Side-chain swaps in a minibinder against SixA

The target, phosphohistidine phosphatase SixA from Legionellaceae: MKIYLVQHGESLDKEMDPQQSLSPKGINDIEKLGQYLDHNKTEIDHIFHSGKRRAEQSASILASHFSSLMESEIHPGLNPLDDVNPIVSEINQQQKDIMLVGHMPFLGKLVSKLVVLDEEKSLVAFVPGTITCLERTDAGKWQINWIRRPDK

The starting binder, 71 residues long: MSDGISFDVDADLSSYDDEEVIAYAEWQQRGLEKYGGDSALRYPIPGRDLTAAQARAYIRLVAEEARRRSQ

The two are predicted to dock like this:
Amino acid sequence: MKIYLVQHGESLDKEMDPQQSLSPKGINDIEKLGQYLDHNKTEIDHIFHSGKRRAEQSASILASHFSSLMESEIHPGLNPLDDVNPIVSEINQQQKDIMLVGHMPFLGKLVSKLVVLDEEKSLVAFVPGTITCLERTDAGKWQINWIRRPDK
Amino acid sequence: MSDGISFDVDADLSSYDDEEVIAYAEWQQRGLEKYGGDSALRYPIPGRDLTAAQARAYIRLVAEEARRRSQ
């Protein structure tokens, strides 16, 4: 079982765009990520996002690279400052391959809580457009499978 | 575990609003206090009442130190 944790692409700051939509670079980075996932024949069952514009846009772009029927869905509890423990519980109680499109520090905490059971022990340096693939072993332990960051 | 640290911090930080960047810096600070040992980042770490400007400066400091150590 695999999960994919994506930080949204680069976005405009609030002074430029109150909605903080993806920048042109953010759009391009996420398109390249989608192409990478498609080329590697990545399979996922669901794409969830926080509902923030930048995460929704990123999830929508990614969904377009899977199936014409794939749609992203808003999921509560994926905001930057949310407690990771409810999401950890949901992840551990299900068997589907899911993608979560969200934010820092939430995603960094989530990786650390799943892999080393301590959200304070940073393992992955996310930047906008980063994806981390985690894999659950048969023993129910999580491991970092791979990490991809956008090109400079 | 980590396969690298981004060295293009200014562009990456523009995607963080003030609340996010404060939470991110505080998370890094707590982790370094707990696991950092004799890190160069024992340079006075701001308290938990960081301003957004202090949080951005702290994240840049952490990234710069990581770059120095990778040389």

The target site is mostly loops, with hydrophobic residues such as L81, M104 and V127, a basic R54, and a charged stretch from D118 to K121. All structures and binding outcomes here are computed predictions, not measurements. Swaps are always in the binder, and each variant is built on and compared with the running best, initially the starting design.

1. Are S15->R and Y35->P likely to make the binder stickier toward the target? Loop residue S15 hydrogen-bonds to target S11's backbone and touches P128, while Y35, in helix 2, hydrogen-bonds to target D118 and rests against D118, E120 and K121. No, likely far less sticky. No reliable pose emerges. Arginine may crowd the loop, and proline may disrupt the helix.

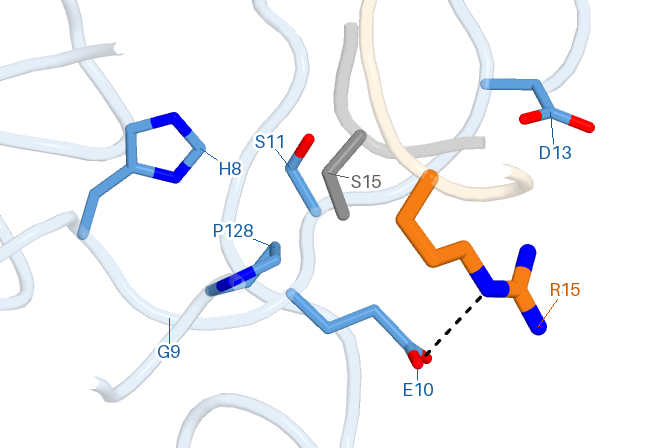
S15->R near target S11 and P128, with the old side chain gray, the new one orange and target residues blue. These views use one predicted model apiece and draw its polar contacts as dashes; some don't hold up in repeat predictions, and the text doesn't count them.

2. Are Y16->F and Y35->A likely to strengthen binding? Loop residue Y16 hydrogen-bonds to target Q7 and lies against M104 and P128; Y35 holds target D118. No, they probably weaken it. The placement becomes uncertain. Both hydroxyls go, along with the ring at 35, so the costs cannot be separated.

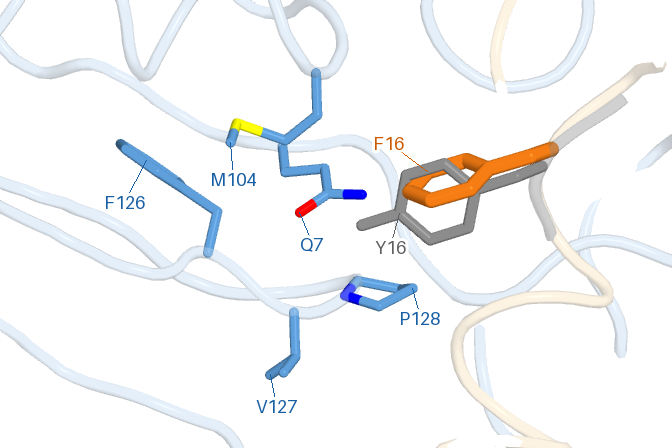
Y16->F near target Q7, M104 and P128.

3. Does the M1->I, Y35->T variant weaken or strengthen association with the target? Terminal M1 touches target I144, and Y35 covers target D118, E120 and K121. It is predicted to weaken it. No convincing complex forms. Threonine keeps a hydroxyl but may lack tyrosine's reach, though M1->I could contribute.

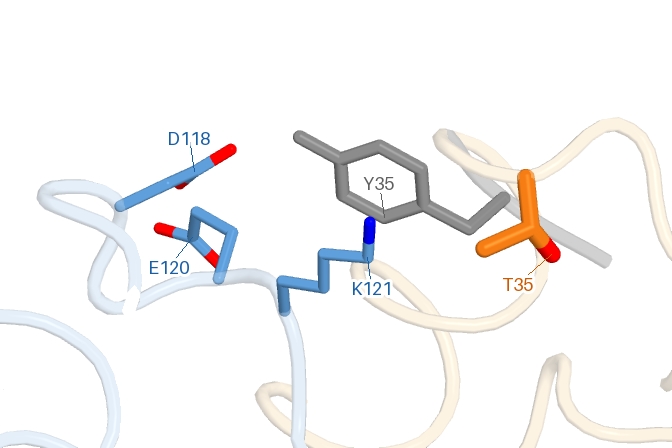
Y35->T, overlaid on the earlier pose, near target D118, E120 and K121.

4. Is the S15->D, Y24->F variant a weaker or stronger partner? S15 bonds to target S11's backbone, and Y24, in helix 2, leans on target M104. Far weaker, the model predicts. The pose is unresolved. Aspartate might be unwelcome near acidic target D13, but Y24's lost hydroxyl could also matter.

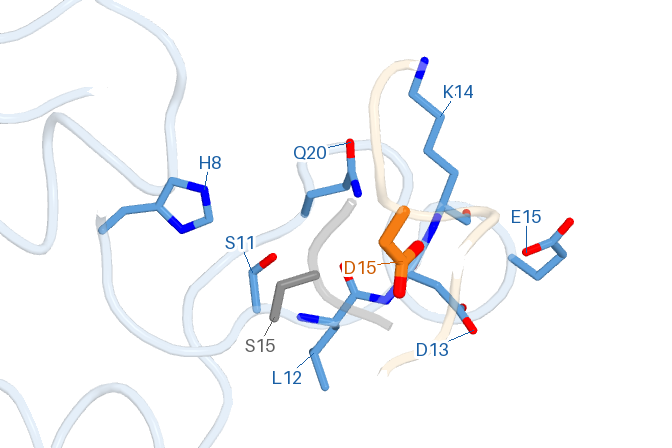
S15->D, overlaid on the earlier pose, near target S11, D13 and K14.

5. Are E19->L and K34->N likely to make the binder stickier? In helix 2, E19 touches target L81 and K34 forms a salt bridge with target D118. No, likely much less sticky. The binder finds no dependable position. Leucine seems suited to L81, but asparagine cannot supply a salt bridge; neither swap is tested alone.

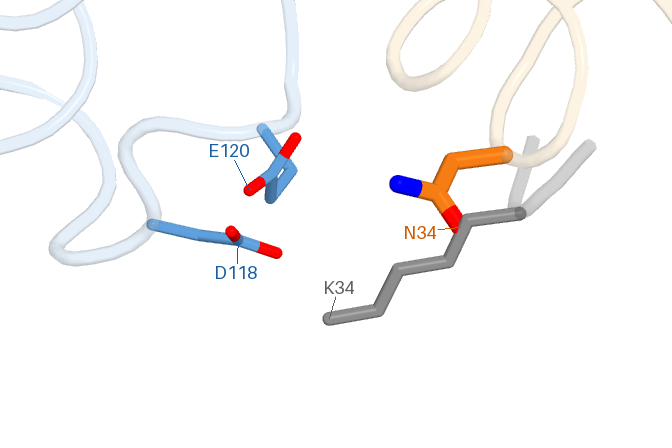
K34->N, overlaid on the earlier pose, near target D118 and E120.

6. Is A23->I likely to strengthen binding? A23, in helix 2, nestles against target L81 and P105. No, it probably weakens it. The docking becomes doubtful, suggesting that this hydrophobic spot has too little room for a branched side chain.

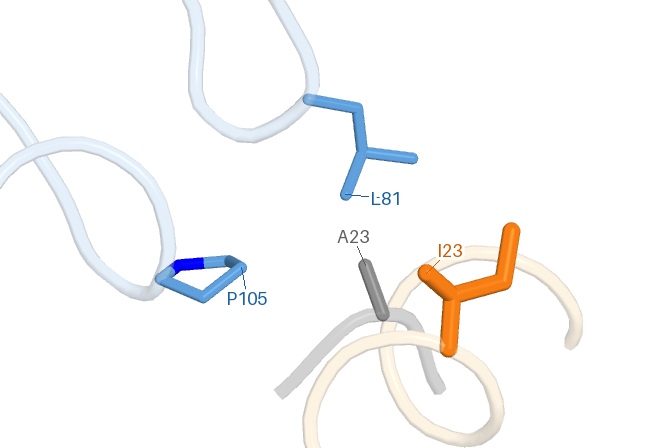
A23->I near target L81 and P105.

7. Does L41->Y weaken or strengthen the association? L41 sits in a loop, without steady target contact. It is predicted to strengthen it, and this becomes the running best. Y41 has no lasting contact either, although binder Y24 now also touches target P105. The benefit may be indirect.

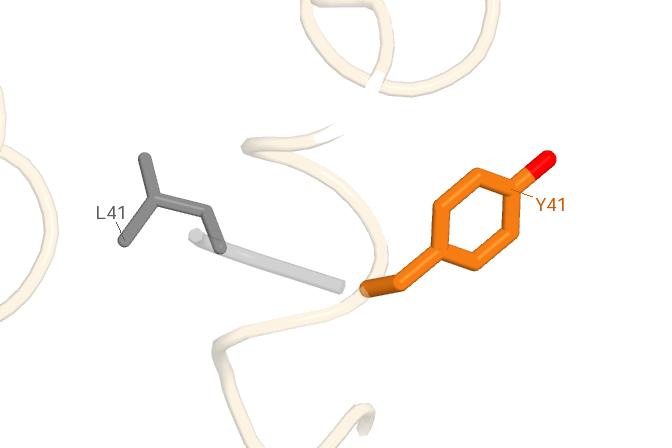
L41->Y, with the old binder overlaid on the new pose and no target residue close enough to draw.

8. Is the S6->E, Y16->M variant a weaker or stronger partner? Loop residue S6 now has no regular target contact, while Y16 bonds to target Q7 and touches M104. Far stronger, by prediction, so both swaps carry forward. E6 stays clear, and M16 keeps only the M104 contact. The pose shifts: binder D12 meets target V127, Y41 meets target S122 and L123, and A23 leaves target L81. Flexible methionine may allow better seating, though E6 could share the credit.

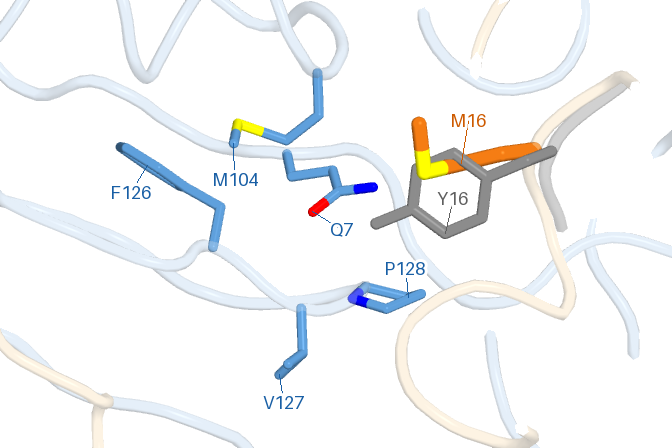
Y16->M near target Q7, M104 and P128.

9. Is M16->P likely to make the binder stickier? M16 rests on target M104. No, likely far less sticky. No trustworthy pose remains. Proline probably constrains the loop and lacks methionine's reach.

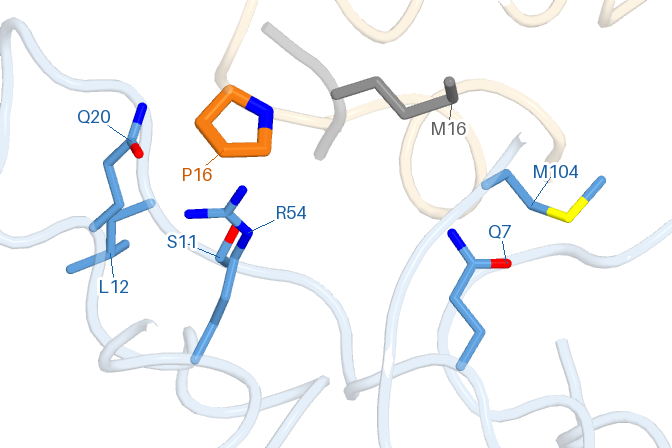
M16->P near target Q7, R54 and M104.

10. Is Y35->K likely to strengthen binding? Y35 hydrogen-bonds to target D118 and lies against D118 and K121. No, it probably weakens it greatly. The model cannot settle the complex. Lysine could in principle pair with D118, so this lone swap suggests that tyrosine's shape and hydroxyl matter more than a complementary charge.

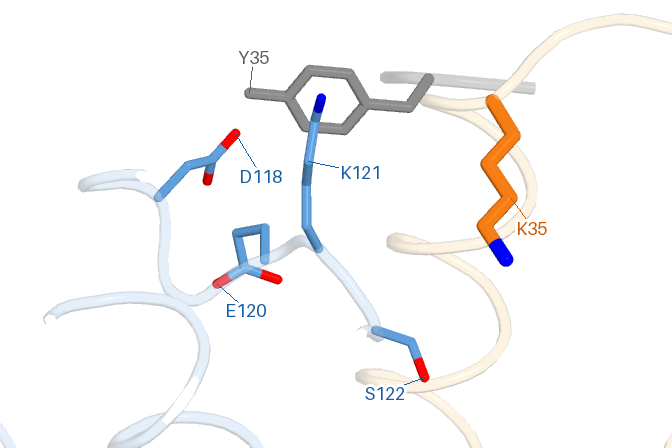
Y35->K near target D118, E120 and K121.

11. Does the Y35->E, I45->Q variant weaken or strengthen the association? Y35 engages target D118 and K121; I45, in the strand, has no steady target contact. It is expected to weaken it. E35 only grazes target K121, and Q45 brushes target I147. Binder D17 loses a salt bridge to target K14, and Y41 leaves target L123 and V124. D118 may repel glutamate, though Q45's share is unknown.

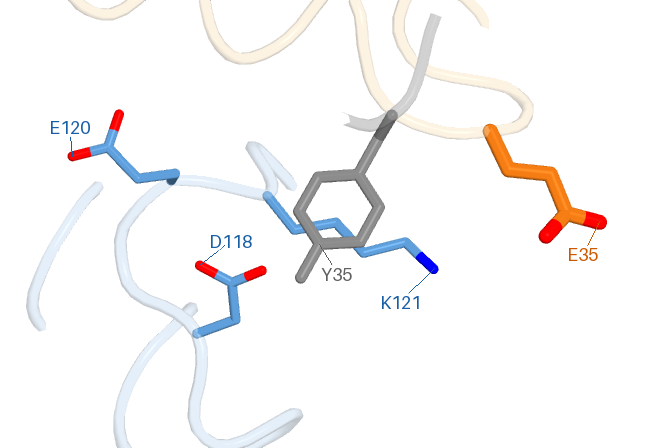
Y35->E near target D118, E120 and K121.

12. Is the Q29->R, G36->A variant a weaker or stronger partner? Neither Q29, in helix 2, nor G36, just beyond it, steadily touches the target. Stronger, the model predicts, making this the running best. The new residues also stay clear, but the pose moves. Binder D17 and K34 gain salt bridges to target R54 and E120 respectively, and A23 regains target L81. Binder D12 leaves target V127, and Y41 leaves its packing against target S122 and L123. The swaps may subtly reshape the binder.

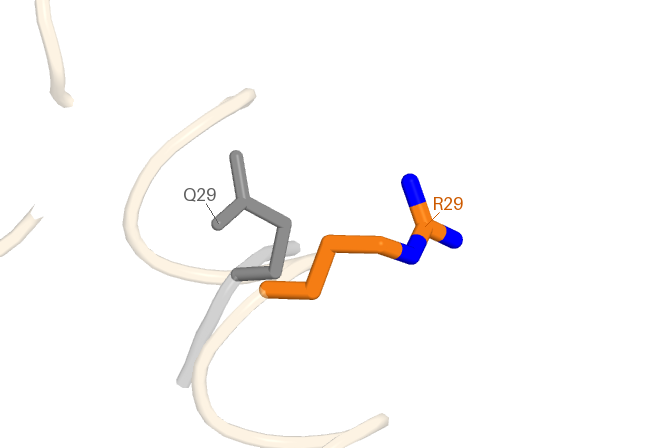
Q29->R, with no target residue close enough to draw.

13. Are A23->P and Y24->P likely to make the binder stickier? A23 touches target L81 and P105, and Y24 touches target M104. No, likely far less sticky. No credible pose appears, probably because consecutive prolines break helix 2.

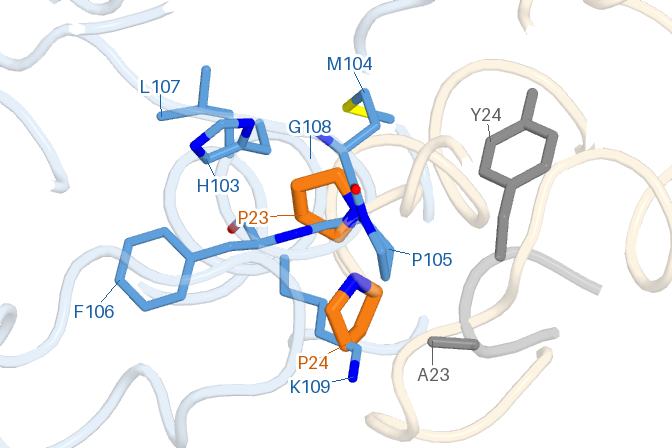
A23->P and Y24->P, overlaid on the earlier pose, near target M104 and P105.

14. Are Y24->N and P44->D likely to strengthen binding? Y24 lies on target M104, and strand residue P44 on target S122 and L123. No, they probably weaken it sharply. N24 merely skims target M104 and P105. D44 gains backbone hydrogen bonds with target L123, A125 and R149, a salt bridge to R149 and contact with I147. Meanwhile, binder A23, Y35 and P46 lose packing against target L81, D118 and V127 respectively. The new polar bonds apparently cannot repay the lost fit.

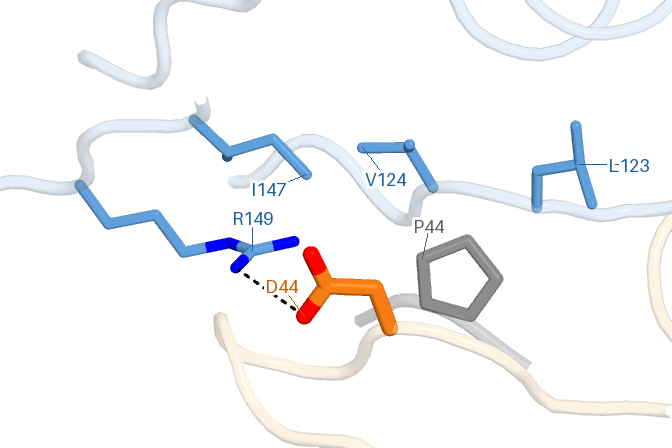
P44->D, with the old binder overlaid on the new pose, near target L123, I147 and R149.

15. Does P44->A weaken or strengthen the association? P44 sits against target S122 and L123. It is predicted to weaken it greatly. A44 makes only faint contact with target L123, V124 and A125, and binder D17 loses its bridge to target R54. Proline's ring probably provides both packing and rigidity.

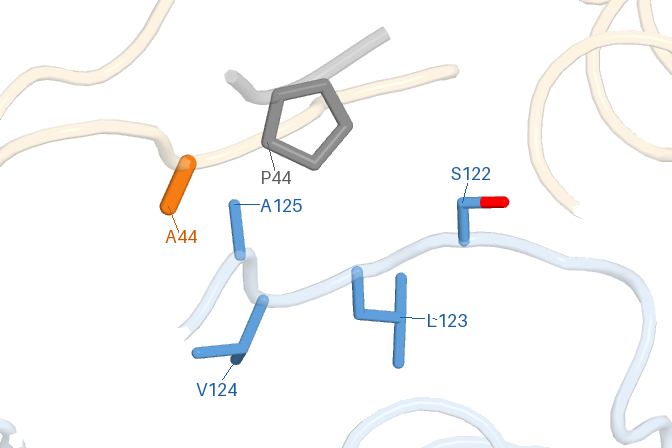
P44->A near target S122 through A125.

16. Is the M16->Y variant a weaker or stronger partner? M16 now only brushes target M104. Far weaker, by prediction. Tyrosine recovers its hydrogen bond to target Q7, but the pose shifts. Binder D12 approaches like-charged target E10, D17 loses target R54, and Y41 loses target K121 and S122. This isolated reversal favors methionine, perhaps because the bulkier ring forces poorer seating.

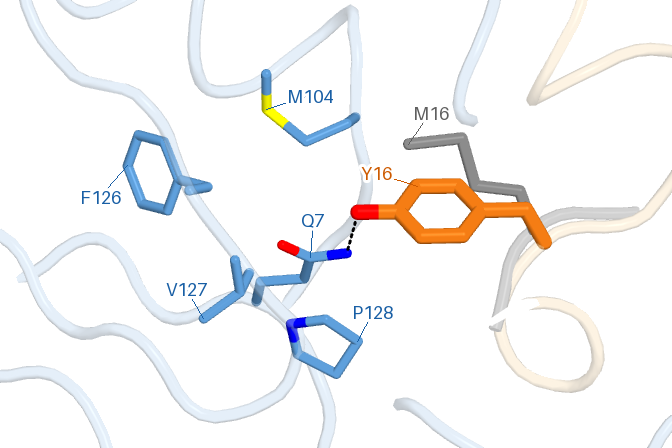
M16->Y near target Q7, M104 and P128.

17. Are S15->Y and Y35->N likely to make the binder stickier? S15 bonds to target S11's backbone and touches P128, while Y35 holds target D118 and K121. No, likely much less sticky. Y15 keeps target P128 but trades the S11 bond for one from its own backbone to target Q20. N35 touches only target K121. Either lost hydrogen bond could be responsible.

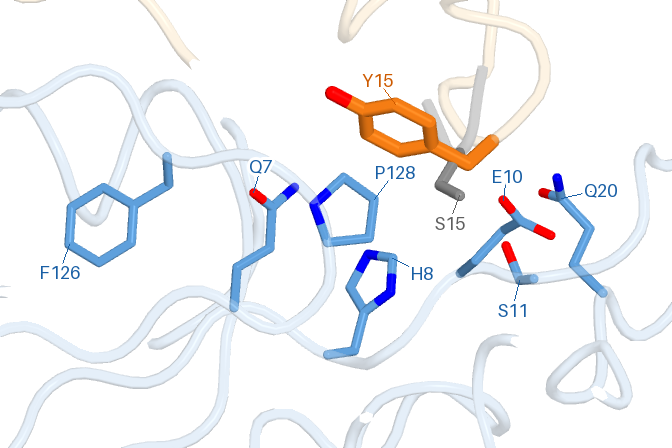
S15->Y near target S11, Q20 and P128.

18. Is S14->N likely to strengthen binding? S14, in helix 1, lightly touches target S11 and D13. No, probably neutral, and the running best stays. N14 hydrogen-bonds to and rests on target E10, but such a peripheral bond may do little more than replace one with water.

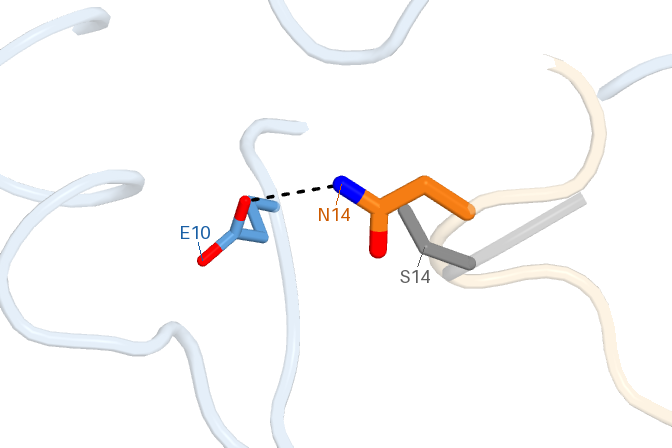
S14->N near target E10.

The overall best is variant 12, carrying S6->E, Y16->M, Q29->R, G36->A and L41->Y. It is predicted to bind far better than the start, with a confidently modelled interface.

Its sequence: MSDGIEFDVDADLSSMDDEEVIAYAEWQRRGLEKYAGDSAYRYPIPGRDLTAAQARAYIRLVAEEARRRSQ

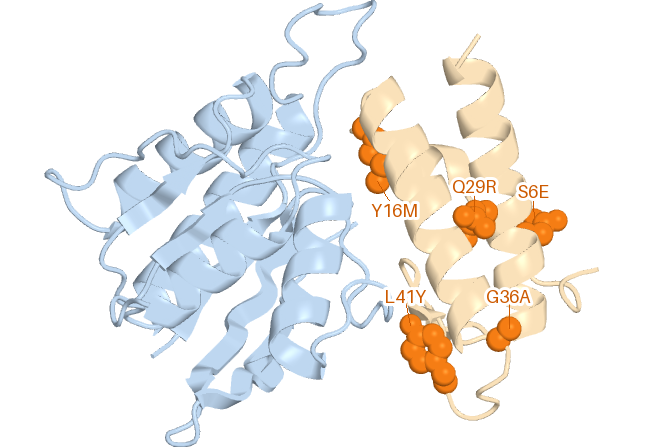
The final complex, with the target pale blue, the binder pale orange and side chains differing from the start as orange spheres.

What does this target want from a binder? The predictions favor an intact helix 2, with small A23 against target L81 and P105, aromatic Y24 on target M104, and W27, never varied, spanning target M104, P105, G108, K109 and S122. Complementary charges flank this core: binder D17 and E20 pair with target R54, while binder R30 and K34 meet target E120, and K34 also D118.

Lone swaps support tyrosine at binder position 35, reaching target D118, flexible methionine at 16, and proline at 44, against target S122 and L123. Tyrosine at 41 also helps, eventually touching target K121 and S122. Small, polar S15 looks worth keeping, though it was only changed alongside other residues.

The predictions disfavor prolines in helix 2 or at 16, bulk at 23, replacing Y35, and gaining a hydrogen bond at the expense of the overall fit.